A nanobody against the Kingella HLGFF motif protein

A phenylalanine on a strand of the HLGFF motif protein from Kingella presents its ring to the nanobody followed here. Every structure and every change in binding below comes from computation, and none has been checked by experiment.

Target sequence: MHYFSIADADGRHLGFLVMDAGENESGGQFALSIAEDAQEFPAALLKLAQNQDALFWQATPRGVNLNDGDGRLIGSIFEETLTLAGQRYLLQDLTGSL

Starting nanobody: EVQLQASGGGLVQPGGSLRLSCAASGITSDPIVVSWYRQAPGKQREVVATILLLGITFYQDSVEGRFTISRDMAKNTVYLQMNSLKPEDTAVYFCNALIFEGRFRHYWGQGTQVTVSS

The predicted pose of the binder on its target:
Amino acid sequence: MHYFSIADADGRHLGFLVMDAGENESGGQFALSIAEDAQEFPAALLKLAQNQDALFWQATPRGVNLNDGDGRLIGSIFEETLTLAGQRYLLQDLTGSL
Amino acid sequence: EVQLQASGGGLVQPGGSLRLSCAASGITSDPIVVSWYRQAPGKQREVVATILLLGITFYQDSVEGRFTISRDMAKNTVYLQMNSLKPEDTAVYFCNALIFEGRFRHYWGQGTQVTVSS
Repeated sequence: MHYFSIADADGRHLGFLVMDAGENESGGQFALSIAEDAQEFPAALLKLAQNQDALFWQATPRGVNLNDGDGRLIGSIFEETLTLAGQRYLLQDLTGSL
Repeated sequence: EVQLQASGGGLVQPGGSLRLSCAASGITSDPIVVSWYRQAPGKQREVVATILLLGITFYQDSVEGRFTISRDMAKNTVYLQMNSLKPEDTAVYFCNALIFEGRFRHYWGQGTQVTVSS
């Protein structure tokens, strides 16, 4: 499991991104845990966070692609930047921060 | 079947304290993320506090220093200790757990009412 906190451009905490490492660590599932009234998330992404449908990540040479259950590209991660539905967020890796 | 049981709500005076409990049953994996949400009448549901399986905690600014989220792994129970309660804390409180059992799923407990009034 990889754990990330999500923040807006001003550093306001919005929620979490959790990634299953998968067997080969090149792809797996992810989930969002965010507040319902987080204004920095588009309504479509709040719907994804509330939906029980599987969401997927895949490593690429340019970072990580994020896909919905139909294989549609919905976002990406590059370095410490999360892009979802055309909006940019800051990620902080929490894995191993104990 | 996974079930979350939220309890511990009640009526208290300003400055009082309550402890909420969220007990999980029917789980085969420890919850990855457990959050307390609250919803006041006419408002959207908002996150109050979160605890990760790693033990890292996060709090909404308005409750930091007054509320403490904690976890008893042996009892599969997450607590929200609420101190120095204010009328603004009046809401229905819900717990949510993110669990991975072949896939990620969110589970919700039923709400427990907290009323802070003189």

Numbering runs sequentially along each chain, not by an antibody scheme. That phenylalanine is target Phe16, and it meets Thr50, Leu52 and Phe58 of the binder's second binding loop, CDR2. Ile32 of CDR1 lies against target Met1, Tyr3 and Val18, while Leu98, Phe100 and Phe104 of CDR3 cover a patch around target Val18, Asp20 and Ala31. Each mutant is made from and compared with the reference, the best design so far, which is initially the starting nanobody.

With Leu52 to Tyr and Phe58 to Tyr, the predicted strength of binding shrinks sharply. In the reference, both CDR2 residues touch target Phe16, with Leu52 also reaching target Tyr3 and Phe58 target His13 and Leu94. The mutant cannot be placed reliably on the target. Added bulk and hydroxyl groups may suit this largely nonpolar surface poorly.

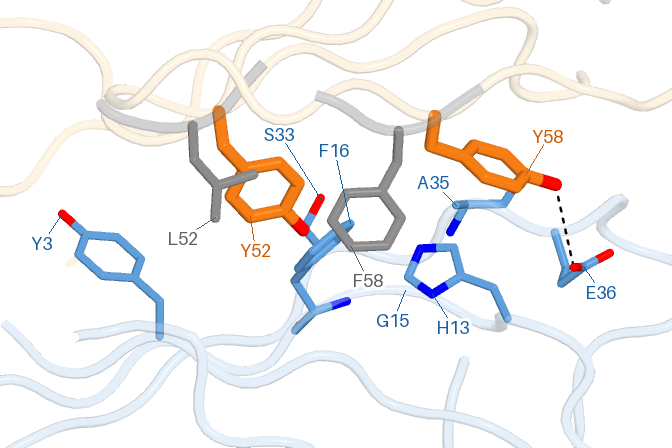
Leu52 to Tyr and Phe58 to Tyr, with old side chains in gray, new ones in orange, and target residues including Tyr3, His13 and Phe16 in blue. In every panel, a dashed line is a polar contact in that particular model; the text goes by what most predictions agree on, which may be fewer bonds.

For Leu52 to Met with Phe104 to Leu, the predicted outcome is a large loss of affinity. The binder's Phe104 ring spans target Met1, Val18, Asp20, Gln29, Phe30 and Ala31, an area that leucine would probably cover less well. Again no dependable complex emerges, and the more flexible methionine in CDR2 may share the blame.

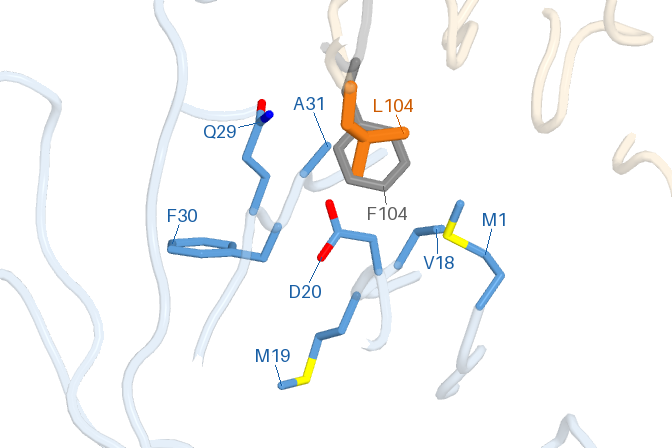
Phe104 to Leu among target Met1, Val18, Phe30 and Ala31.

With Ile32 to Val and Leu54 to Asn, modelled binding to the target improves. The shorter Val32 keeps target Met1 and Tyr3 but gives up Val18. In CDR2, Asn54 rests against target Tyr3 as leucine did and adds a hydrogen bond to the backbone of target Leu94. That bond, which leucine's side chain cannot make, is a plausible source of the gain, though the replacements are not tested apart. Both enter the reference.

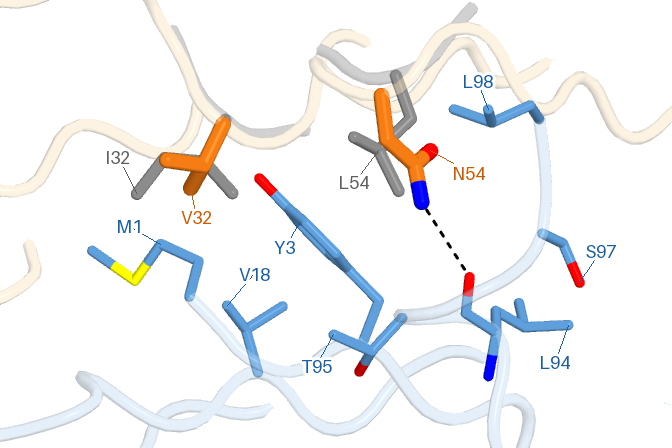
Ile32 to Val and Leu54 to Asn, with target Met1, Tyr3, Val18 and Leu94.

Leu52 to Val with Leu53 to Phe is predicted to render the binder much less sticky. Val52 still meets target Tyr3 and Phe16, and Phe53 leans on Tyr3, which Leu53 only grazed. However, binder Val32 loses target Met1 and binder Asn54 loses target Tyr3, suggesting that the reshaped CDR2 displaces neighbouring contacts.

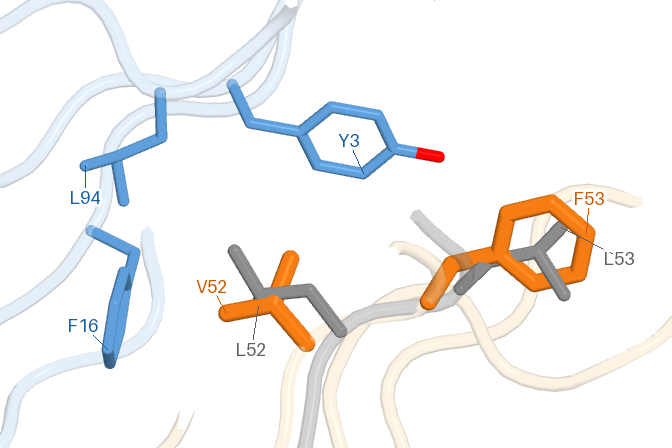
Leu52 to Val and Leu53 to Phe beside target Tyr3, Phe16 and Leu94.

For Val33 to Gly with Phe104 to Tyr, computed binding strength falls steeply. Position 33 in CDR1 only skims the target in either form. Tyr104 keeps the old ring's partners and adds a hydrogen bond to the backbone of target Asp20. Some contacts form elsewhere, but binder Leu98 shifts from target Val18 to Phe16, and binder Phe100 loses target Met1 and Asp20. The hydroxyl may displace CDR3, or glycine may loosen CDR1. An extra hydrogen bond does not guarantee a gain.

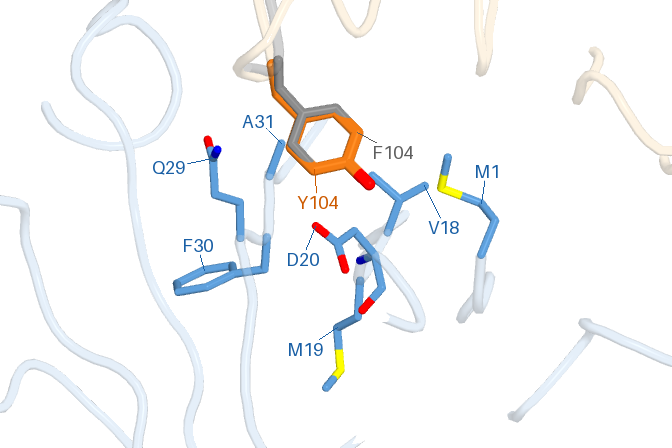
Phe104 to Tyr with target Met1, Val18, Asp20 and Gln29.

Leu53 to Ala with Leu98 to Ser brings a predicted loss of affinity. Position 53 stays at the fringe of target Tyr3. Binder Leu98 sits on target Val18 and Ala31, whereas the small, polar serine finds no lasting partner. Binder His106 also loses its hold on target Leu32 and Ser33. Uncovering the nonpolar patch seems the likelier cause.

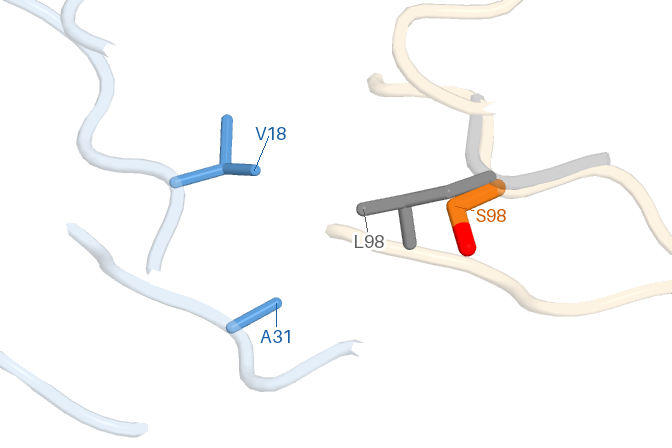
Binder Leu98 to Ser opposite target Val18 and Ala31.

With Phe58 to Ser and His106 to Phe, binding is expected to persist about unchanged. Ser58 keeps target Phe16 but no longer reaches His13. In CDR3, Phe106 trades a hydrogen bond to the target's Leu32 backbone and contact with Ser33 for contact and a backbone hydrogen bond with target Gln52. Either both positions are tolerant or the effects cancel. The reference stays.

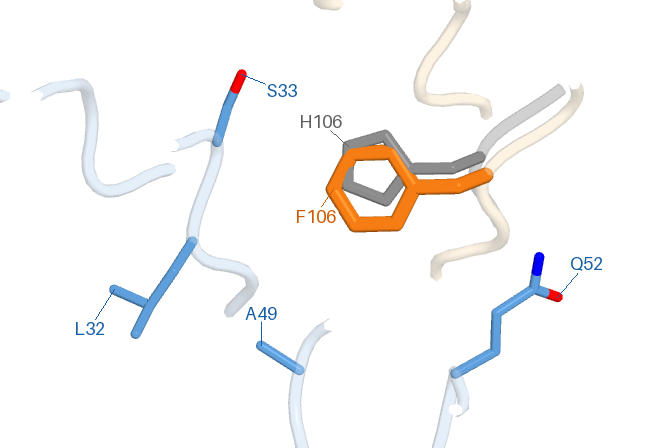
His106 to Phe near target Leu32, Ser33 and Gln52.

Asn54 to His with Phe100 to Met leaves the modelled binder about as sticky as before. Histidine preserves the Tyr3 contact and the Leu94 backbone bond on the target, and also touches target Thr95. Met100 retains target Asp20 but loses Met1 and Gln29, and binder Val32 loses target Met1 too. Histidine appears able to do asparagine's job, but neither replacement is kept.

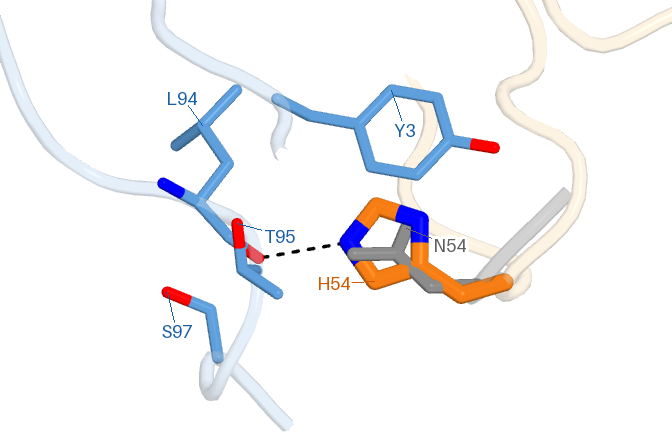
Asn54 to His with target Tyr3, Leu94 and Thr95.

For Phe58 to Gln with Phe100 to Tyr, the predicted strength of binding holds roughly steady. Gln58 lies against target His13 and Phe16 as the ring did, another hint that this position need not be aromatic. Tyr100 gains a hydrogen bond to target Asp20 and loses contact with Gln29, perhaps an even exchange. The reference is unchanged.

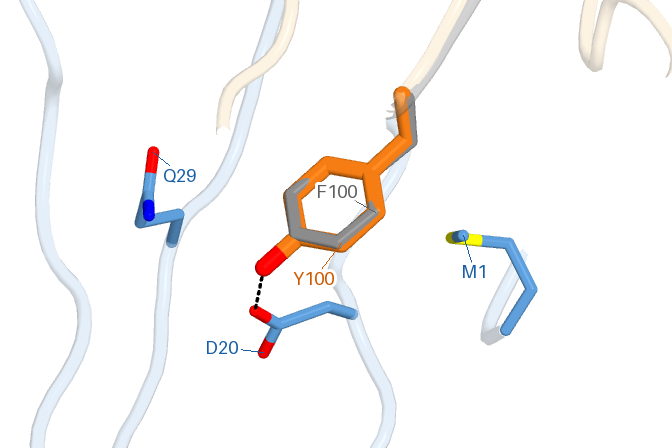
Phe100 to Tyr beside target Met1, Asp20 and Gln29.

For Val32 to Thr with Leu98 to Phe, the prediction is a large loss of affinity. No trustworthy arrangement is found, so only the old contacts offer clues. Threonine brings a hydroxyl to where valine met target Met1 and Tyr3, and a rigid ring may not fit where leucine covered target Val18 and Ala31.

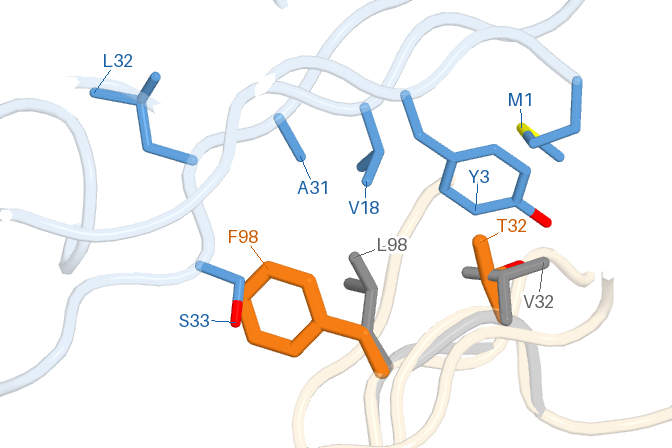
Binder Val32 to Thr and Leu98 to Phe, with target Met1, Tyr3, Val18 and Ala31.

With Leu53 to Gly and Ile56 to Val, computed binding improves. Position 53 hardly reaches target Tyr3 before or after. Position 56 shifts from target Leu94 and Ser97 to Ser97 and the target's own Leu98, while binder Asn54 gains a hydrogen bond to the backbone of target Thr95. Glycine's flexibility or the smaller side chains may let CDR2 settle against the target's tail. This mutant becomes the reference.

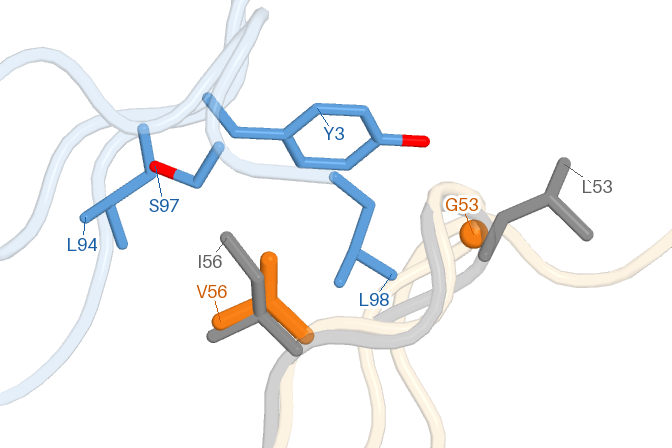
Leu53 to Gly and Ile56 to Val near target Tyr3, Leu94, Ser97 and Leu98.

Leu98 to Asp with Phe104 to Met is expected to make the binder less sticky. Asp98 hydrogen-bonds to target Ser33 but abandons Val18 and Ala31, and those are all that Met104 keeps of the ring's broad footprint. Binder Arg103 and His106 lose their bonds to the backbone of target Gln52 and Leu32, respectively. The new polar contact apparently cannot repay these losses.

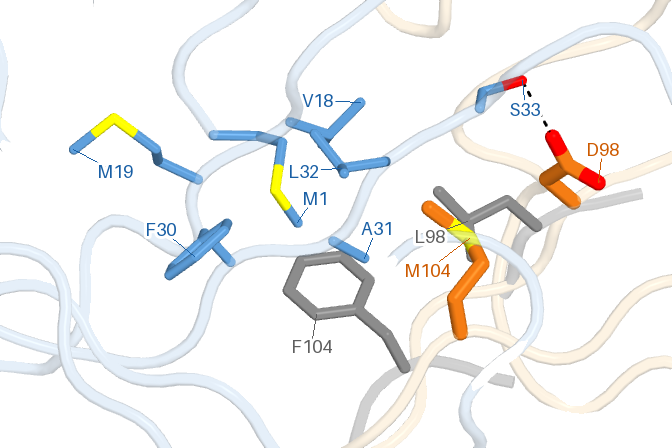
Binder Leu98 to Asp and Phe104 to Met, with target Val18, Ala31 and Ser33.

For Thr50 to Ala with Phe58 to Met, the predicted strength of binding grows. Both positions keep their partners: target Phe16 for Ala50, and target His13, Phe16 and Leu94 for Met58. In the framework, Tyr37 now bonds to the backbone of target Ser33 and rests against Ile34 and Ala35, although binder Val47 loses target Ala35 and binder His106 loses target Ser33. Slimmer side chains over Phe16 may let the framework sit closer. Both replacements join the reference.

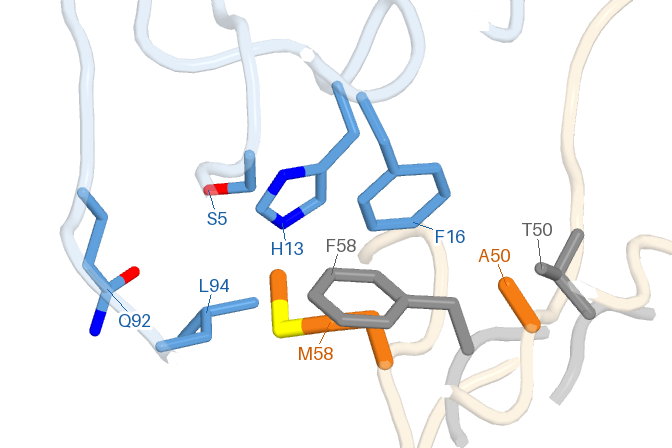
Thr50 to Ala and Phe58 to Met around target His13, Phe16 and Leu94.

Gly55 to Gln with Phe104 to Thr gives a large predicted loss of affinity. Gly55 in CDR2 merely brushes target Leu98, and the mutant yields no reliable complex. Small, polar threonine is unlikely to replace the ring across target Val18 and Ala31, though losing glycine could also strain the CDR2 turn.

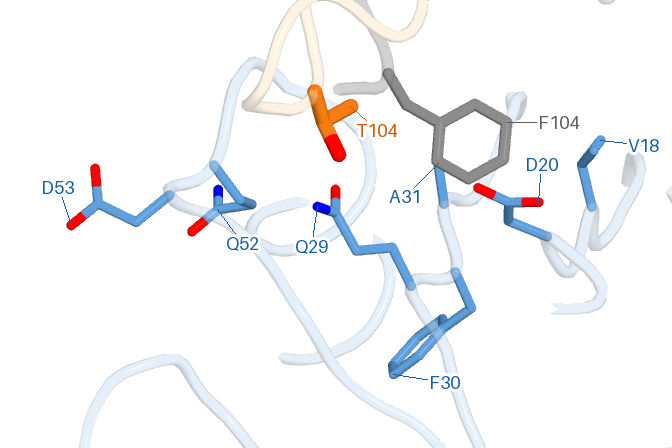
Phe104 to Thr with target Val18, Asp20, Gln29 and Ala31.

With Ala50 to Thr and Gly53 to Leu, which restore two starting residues, modelled binding deteriorates. Their direct contacts, with target Phe16 and marginally Tyr3, are unchanged and do not explain it. Elsewhere, binder Tyr37 moves its backbone bond from target Ser33 to Ile34 and stops nestling against Ile34, and binder Gln44 loses a bond to target Glu40. Gains such as a salt bridge from binder Arg45 to target Glu36 do not make up the difference. Smallness at one or both positions seems to help indirectly.

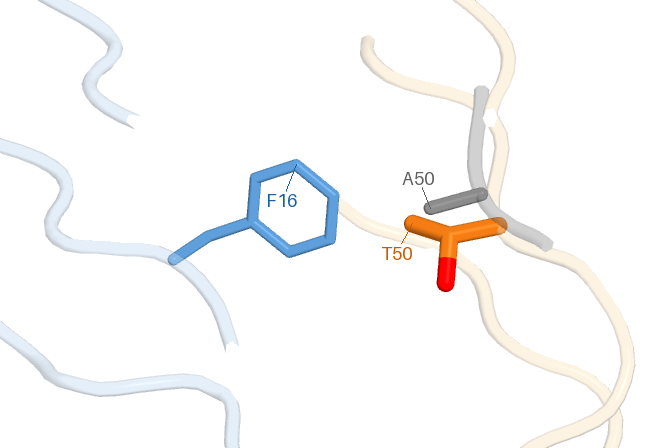
Ala50 to Thr beside target Phe16.

Met58 to Val with Arg105 to Ser leaves the binder, by prediction, scarcely more or less sticky. Val58 keeps target His13 and Phe16 but falls short of Leu94, and binder Val47 gains contact with target Phe16 as binder Leu52 loses it. Position 105 in CDR3 only grazes target Gln52 either way, so its charge may matter little. Neither replacement is kept.

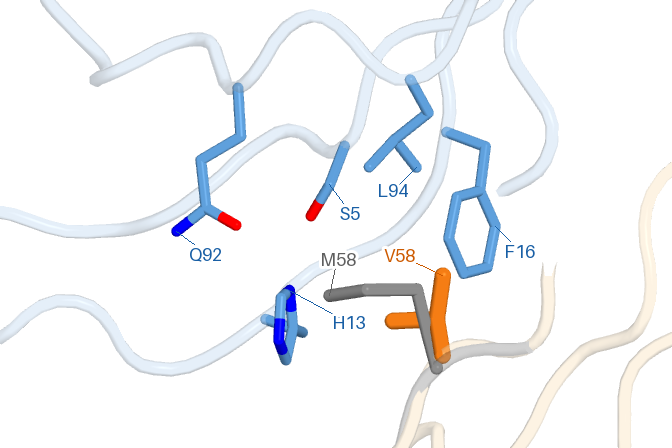
Met58 to Val with target His13, Phe16 and Leu94.

The best design overall carries Ile32 to Val, Thr50 to Ala, Leu53 to Gly, Leu54 to Asn, Ile56 to Val and Phe58 to Met. It is predicted to bind far better than the start, and its interface is modelled with confidence.

Final sequence: EVQLQASGGGLVQPGGSLRLSCAASGITSDPVVVSWYRQAPGKQREVVAAILGNGVTMYQDSVEGRFTISRDMAKNTVYLQMNSLKPEDTAVYFCNALIFEGRFRHYWGQGTQVTVSS

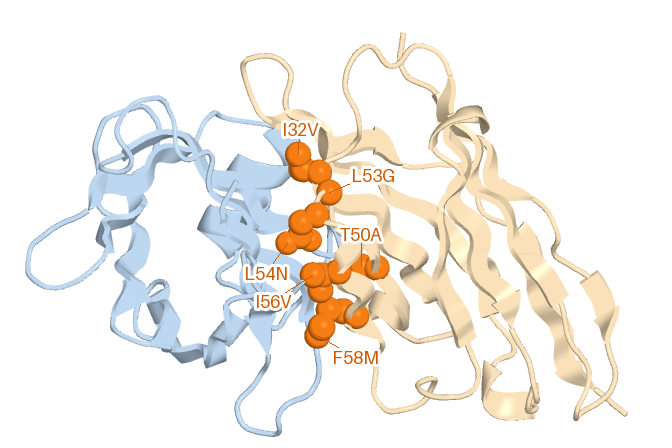
The final complex, with the target pale blue, the binder pale orange and the side chains that differ from the start as orange spheres.

The predictions favor a binder that keeps Phe104 and Leu98 over the target's Val18 and Ala31, and Leu52 against target Tyr3 and Phe16. Every mutant altering one of these three fares worse, though always alongside a second replacement. Binder Val32 and Phe100 extend this nonpolar cover to target Met1. Around it, CDR3 hydrogen-bonds to target Gln29 and Gln52, while the framework contributes Tyr37 and Trp108 near target Ala35 and a salt bridge from Glu46 to target Arg12.

In CDR2, the predictions favor less bulk, with Ala50, Gly53 and Val56, and a side chain at 54, such as asparagine or histidine, that can hydrogen-bond to the target backbone at Leu94. Binder position 58 appears tolerant, with methionine in the best design. They argue against making the central hydrophobic residues smaller, larger or more polar, even when that offers a new hydrogen bond.